Substitutions in a nanobody against a beta-xylosidase

The target, a beta-xylosidase sequence from Actinomycetes: MDRRARLWLEMSRSYHQKKDSLAALQTLQRATDISEESMRCHPLSRGIAGELVARGGRLVERDARSLATRLGLIV

The starting nanobody: QVQLQESGGGLVQAGGSLRLSCAASGSLSSNYFMGWYRQAPGKEREFVATIPYGGHTFYADSVKGRFTISRDNAKNTVYLQMNSLKPEDTAVYYCAVETFPLGSGGRAYDYWGQGTQVTVSS

Predicted complex (target, then binder):
Amino acid sequence: MDRRARLWLEMSRSYHQKKDSLAALQTLQRATDISEESMRCHPLSRGIAGELVARGGRLVERDARSLATRLGLIV
Amino acid sequence: QVQLQESGGGLVQAGGSLRLSCAASGSLSSNYFMGWYRQAPGKEREFVATIPYGGHTFYADSVKGRFTISRDNAKNTVYLQMNSLKPEDTAVYYCAVETFPLGSGGRAYDYWGQGTQVTVSS
Repeated sequence: MDRRARLWLEMSRSYHQKKDSLAALQTLQRATDISEESMRCHPLSRGIAGELVARGGRLVERDARSLATRLGLIV
Repeated sequence: QVQLQESGGGLVQAGGSLRLSCAASGSLSSNYFMGWYRQAPGKEREFVATIPYGGHTFYADSVKGRFTISRDNAKNTVYLQMNSLKPEDTAVYYCAVETFPLGSGGRAYDYWGQGTQVTVSS
């Protein structure tokens, strides 16, 4: 995995744990822009995207669903 | 279309402090992270700290507890307070603005400053 993509994924996990859904989404989008193939295959990225769709709230819902589709999740 | 101007670098003794500033000018949306990266001679550029528009700060492990990032949204300015400096902190420090598309499907863009030298003598 590209080192920059891993950094943004680690940020996304941290923000997700803190319930900062917008920052979690934004950082995951950045990781995906850098290395989409890795994020599509990674259980952490798919898990965060799924949780953002289910529990992220109205502010992130549209973008989280778009990201989940991009990662190959059925949403 | 975004210009970044770093300031506040210099020479300081180990254990000392410096405060870096970076002012962003140009066309910016409200949806961006501001951050700091550094590059020591012979090494790859590494992440230092970032602050999202309205979110929580995030730090590299090597600087946690010593460095504090903050921002003034009215001035589009980010600051890095560096305390307890070590010779290992010697590097060129780069300011970055990382943008994020909202609801558009567009790609994010990164803007970088030219860097400011921080030298920590032992």

The site is mostly helical. Target L7, W8, M11 and Y15 offer nonpolar surface, with polar and charged residues such as R3, K18, Q26, R30, D33 and D63 around them. Both chains are numbered sequentially, without an antibody numbering scheme. Every structure and outcome here is computed, and none has been checked by experiment. Each step alters the parent sequence, the best design so far, and substitutions always refer to the binder.

1. What does E98L do in CDR3, where the glutamate rests against target W8? The predicted effect is neutral, and the parent sequence stays. Leucine touches W8 and R30, but binder F33 loses W8, so gain and loss may cancel.

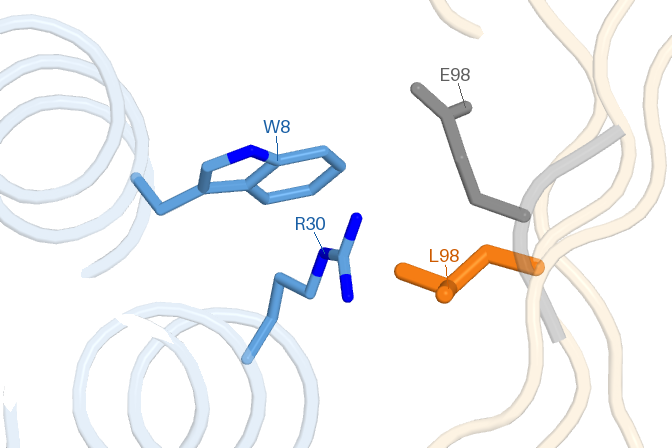
E98L beside target W8 and R30, with the old side chain gray, the new one orange and target residues blue. The close-ups each come from a single predicted structure, whose polar contacts are dashed; the description keeps to bonds found in a majority of the models.

2. Binder F33 in CDR1 lies against target W8, Y15, Q26 and T27, the G103 backbone hydrogen-bonds to D63, and D110 forms a salt bridge with R30. What follows from F33E/G103H/D110Y? The predicted effect is strongly negative, with no reliable pose. Burying a charge and removing a salt bridge could each be costly.

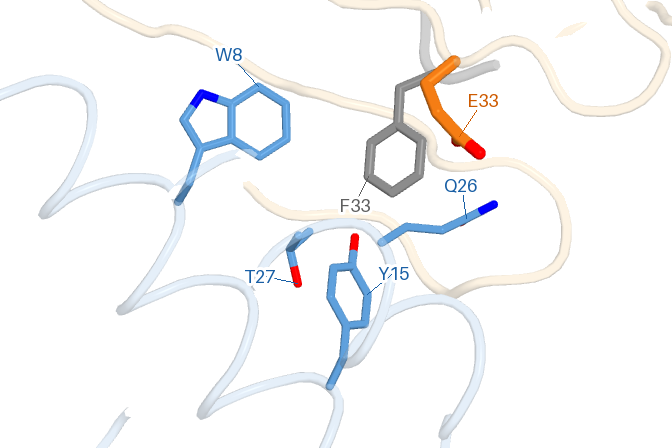
F33E overlaid on the parent's pose, with target W8, Y15, Q26 and T27.

3. How does F100D fare, replacing a CDR3 ring that contacts target W8, Q26 and R30? It is far inferior by the score, and the model cannot place the binder with confidence. Although R30 is positive, a carboxylate probably sits poorly so near W8.

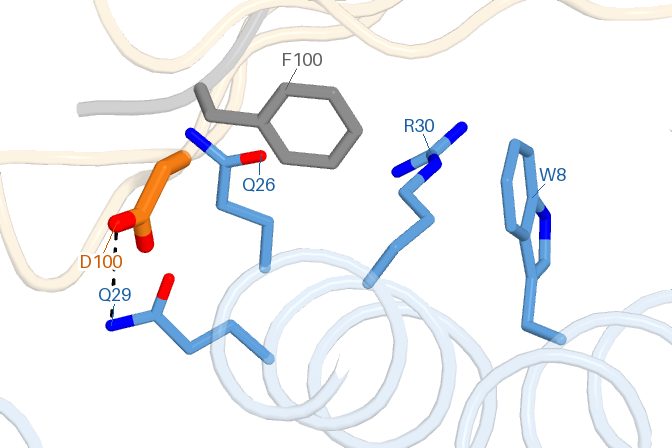
F100D near target W8, Q26, Q29 and R30.

4. Consider F33V/T99G/R107T. What happens when the broadly contacting F33 changes along with T99 and R107, which only graze target R30 and D33? No dependable pose emerges, and the predicted effect is sharply negative. Valine may cover too little surface, or glycine may loosen CDR3.

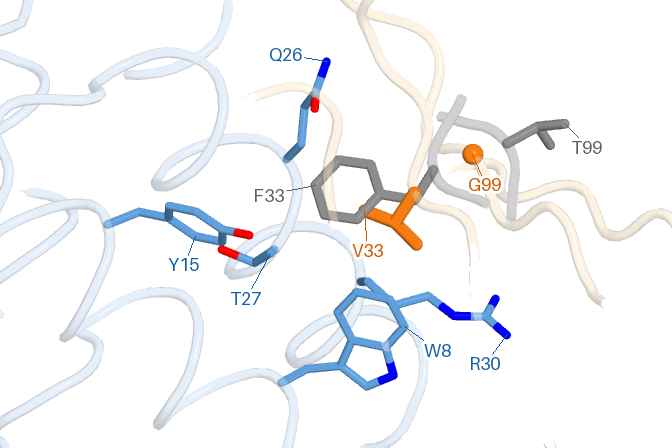
F33V and T99G with target W8, Y15, Q26, T27 and R30.

5. Binder T50 in CDR2 sits against target M11, while N31 and L102 just brush Q26 and D63. Where does N31S/T50S/L102N lead? To a much inferior design by the score, with an uncertain pose. Losing threonine's methyl group beside M11 is one possible cause among these changes.

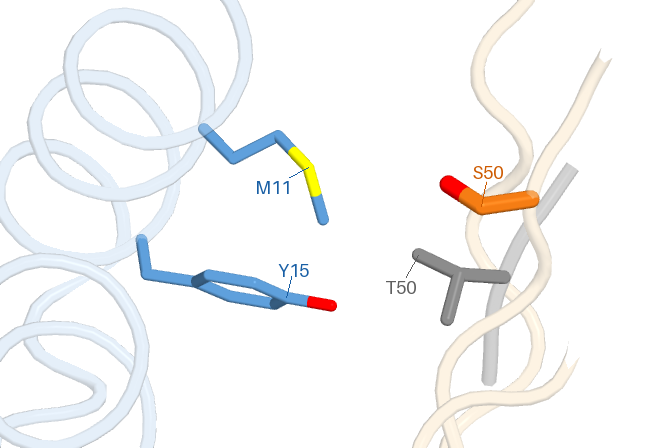
T50S beside target M11 and Y15.

6. What about T57Y/E98W/D110W, where T57 skims target Y15 and K18, E98 touches W8, and D110 pairs with R30? The predicted effect is heavily negative, and no convincing complex forms in the model. The large rings may crowd the interface, and the charge partner for R30 is gone.

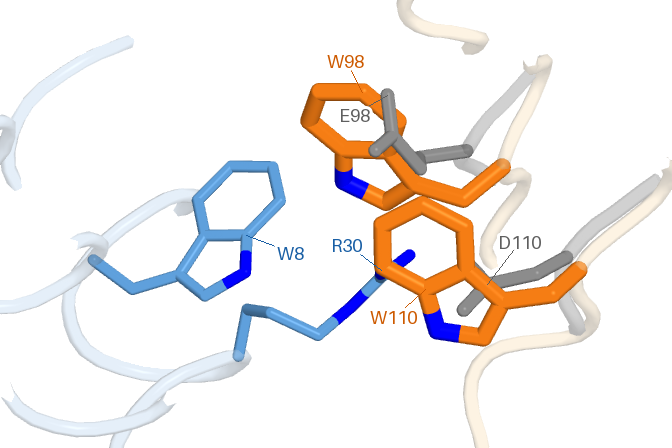
E98W and D110W overlaid on the parent's pose, with target W8 and R30.

7. And T50A alone, at the contact with target M11? By the score it is far inferior, again without a trustworthy pose. This time the loss belongs to one position, suggesting that threonine fills a space that alanine leaves open.

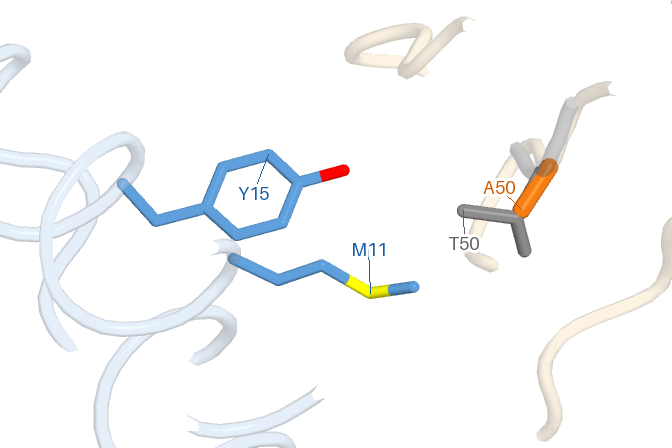
T50A overlaid on the parent's pose, with target M11 and Y15.

8. Binder H56 in CDR2 touches target Y15, K18 and D20, and its backbone hydrogen-bonds to Y15. What does H56S bring? The predicted effect is strongly positive, and this becomes the parent sequence. Serine keeps the bond and the packing with Y15 while letting go of K18 and D20. Histidine may have been too bulky for this polar edge.

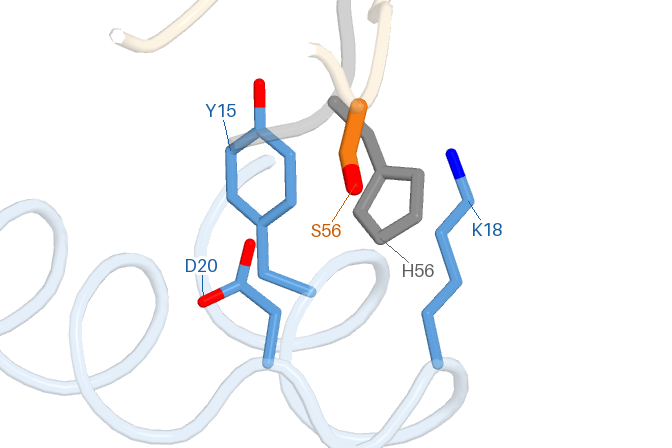
H56S with target Y15, K18 and D20.

9. Binder G103 now lies only lightly against target D63. What comes of G103F? The score is about level, so glycine stays. Phenylalanine reaches L59 and D63, with a backbone hydrogen bond to the latter, but these added contacts bring no clear predicted benefit.

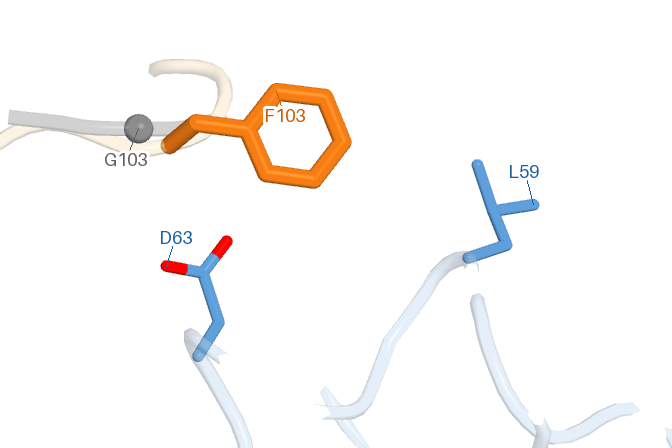
G103F beside target L59 and D63.

10. Binder L28 has no lasting target contact, F58 covers E10, M11 and S14, and F100 meets W8, Q26 and R30. How does L28I/F58Y/F100L compare? It is inferior by the score. I28 still makes no steady contact, Y58 trades E10 for Y15, and L100 retains only Q26. The reduced packing at position 100 may outweigh a new salt bridge from binder D110 to target R4.

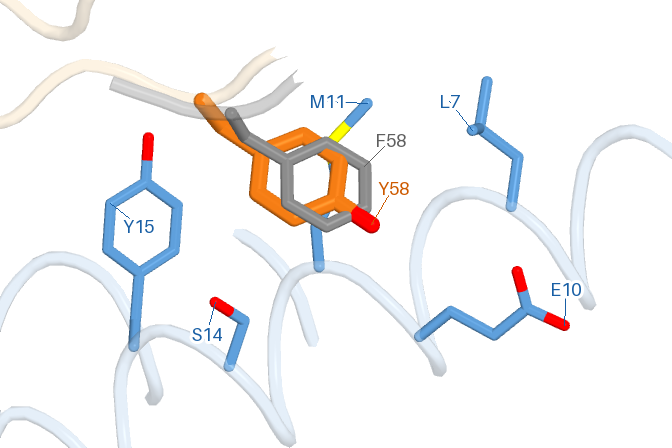
F58Y with target L7, E10, M11, S14 and Y15.

11. What if T50M puts a longer side chain against target M11? The predicted effect is strongly negative. Methionine reaches W8 as well as M11, but binder F47 loses M11 and F58 loses E10. Taken with step 7, this suggests a snug space that fits threonine.

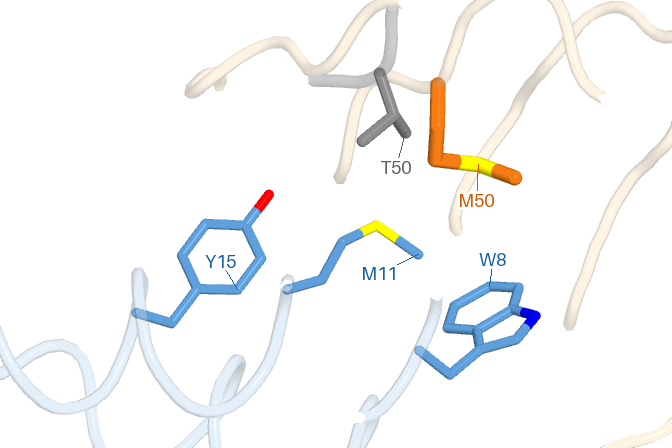
T50M among target W8, M11 and Y15.

12. Next is F33Q/S56V/F100E. F33 contacts target W8, Y15, A23 and T27, S56 holds Y15, and F100 meets W8, Q26 and R30. What results? The variant is greatly inferior by the score and has no credible pose. Both rings against W8 are gone, and a negative charge at position 100 echoes step 3, though no single cause is isolated.

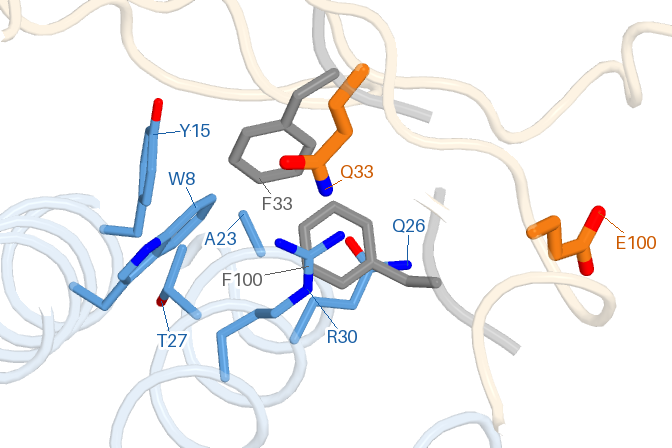
F33Q and F100E overlaid on the parent's pose, with target W8, Y15, A23, Q26, T27 and R30.

13. How does F100L do by itself, in place of the ring against target W8, Q26 and R30? Its predicted effect is negative by a wide margin. Leucine keeps Q26 and R30 but misses W8, while binder P52 loses Y15 and T57 loses a backbone bond to K18. The binder seems to shift, and new salt bridges to target R4 do not compensate.

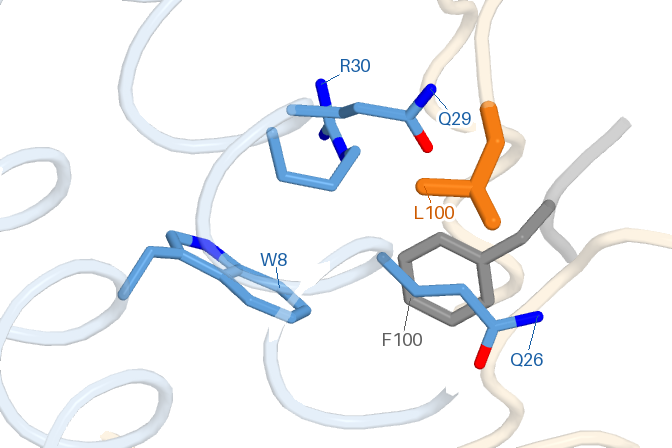
F100L near target W8, Q26, Q29 and R30.

14. What does F58Y/F100S/A108S do, given that F58 covers target E10, M11 and S14, F100 meets W8, Q26 and R30, and A108 rests on R30? It is superior by the score, and all three substitutions enter the parent sequence. Y58 keeps M11 and S14, S100 hydrogen-bonds to Q26, and S108 bonds to D33 through both backbone and side chain. These polar contacts plausibly make up for the lost ring, though the credit cannot be divided.

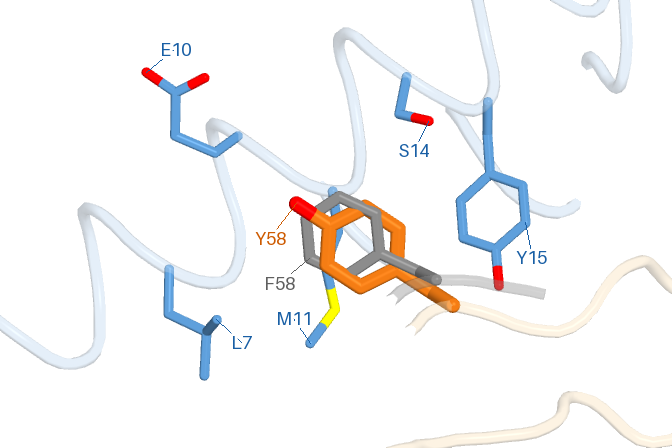
F58Y in this variant, with target L7, E10, M11, S14 and Y15.

15. Binder T57 makes only glancing contact with target Y15 and K18. What changes with T57A? The predicted effect is positive, and alanine is carried forward. Its own contacts remain faint, but binder P52 regains Y15, S56 hydrogen-bonds to K18, and S100 bonds to the Q26 backbone. The smaller residue may let CDR2 settle more comfortably.

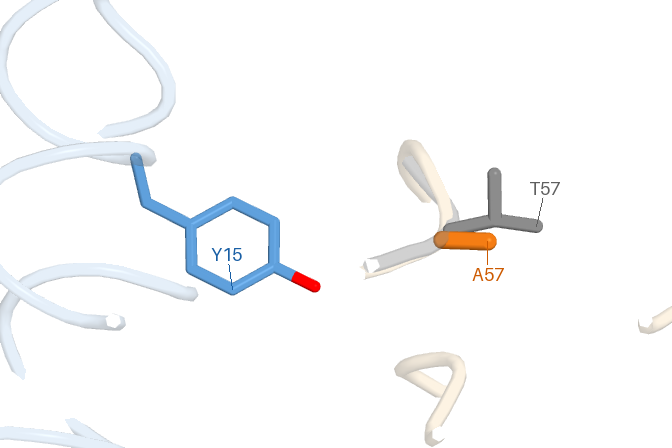
T57A beside target Y15.

16. Binder S108 leans on target R30 and hydrogen-bonds to D33. Where does S108N leave the design? About even by the score, so serine remains. Asparagine keeps R30 and a side-chain bond to D33, but the backbone bond goes, as does the salt bridge from binder R107 to D33. A new bond from binder N31 to target Q26 may offset this.

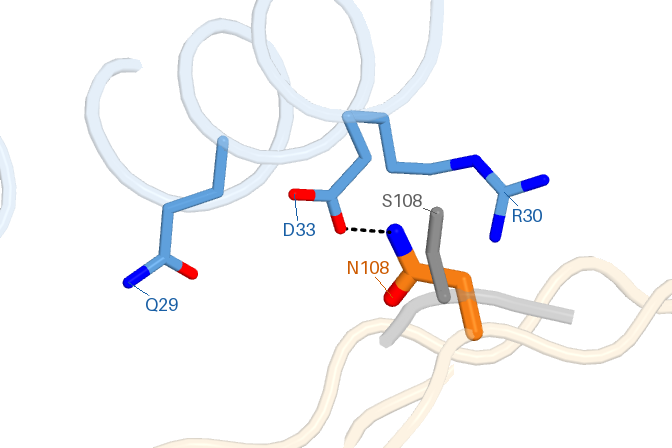
S108N with target Q29, R30 and D33.

17. Binder F33 spans target W8, Y15, A23, Q26 and T27, Y58 covers M11 and S14, and the Y109 backbone bonds to R30. What is the effect of F33Y/Y58F/Y109G? It is predicted to be strongly negative. Y33 gains a hydrogen bond to Q26 but loses Y15 and A23, F58 keeps the same partners, and G109 scarcely reaches R30. A displaced ring or a slacker CDR3 could be responsible.

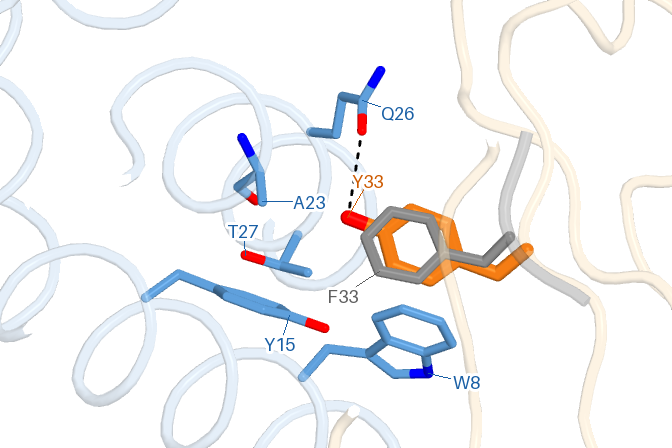
F33Y with target W8, Y15, A23, Q26 and T27.

18. What of F33Y/S100T/S108T, which alters that same F33, the serine bonded to target Q26 and Q29, and the serine bonded to D33? It ranks far inferior by the score. Y33 bonds to Q26 and the A23 backbone but leaves W8. T100 merely touches Q29, T108 loses the backbone bond to D33, and binder R107 loses its salt bridge there. The added hydroxyl and methyl groups may disturb a close fit.

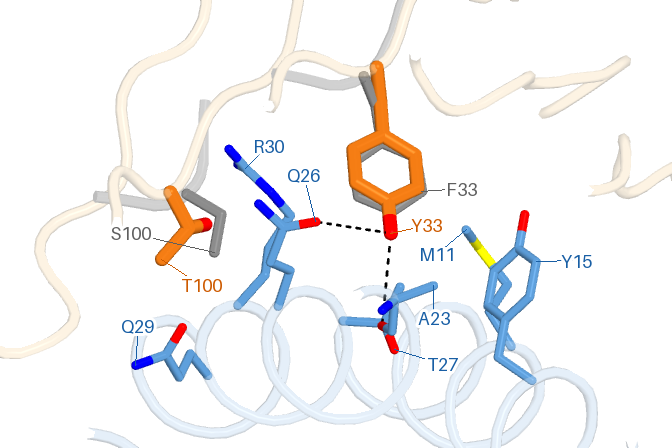
F33Y and S100T with target M11, Y15, A23, Q26, T27, Q29 and R30.

The best design is the one from step 15, carrying H56S/T57A/F58Y/F100S/A108S. It is far superior to the start by the score, and its interface is predicted with confidence.

Its sequence: QVQLQESGGGLVQAGGSLRLSCAASGSLSSNYFMGWYRQAPGKEREFVATIPYGGSAYYADSVKGRFTISRDNAKNTVYLQMNSLKPEDTAVYYCAVETSPLGSGGRSYDYWGQGTQVTVSS

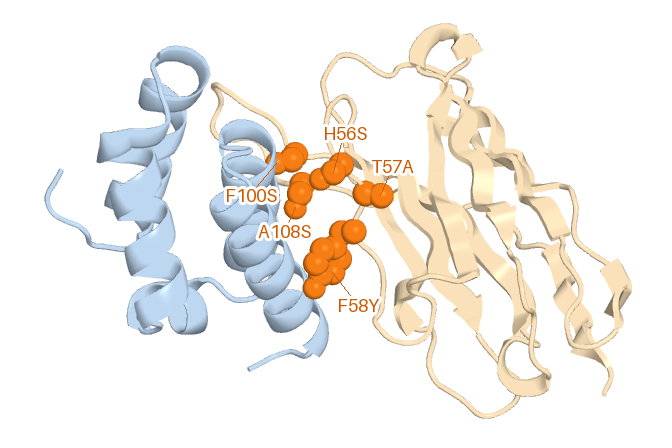
The final complex, with the target pale blue, the binder pale orange and the substituted side chains as orange spheres.

What does this target want from a binder? The predictions favor close nonpolar packing on target L7, W8, M11 and Y15, supplied by binder F33, F47, T50, P52 and Y58. Position 50 does best with threonine, since both smaller and longer residues fare poorly. Phenylalanine appears preferable at 33, although it was never changed alone.

Around that patch, the predictions favor small side chains: serine at binder 56 and alanine at 57 near target Y15 and K18, and, as part of a combined change, serines at 100 and 108 bonding to Q26, Q29 and D33. Charged partners complete the modelled interface, with binder E44 against target R3, R107 against D33 and E36, and D110 against R4 and R30, though their individual worth is untested. The predictions argue against an acidic residue or leucine at binder 100, against resizing T50, and against adding bulk simply to gain contacts.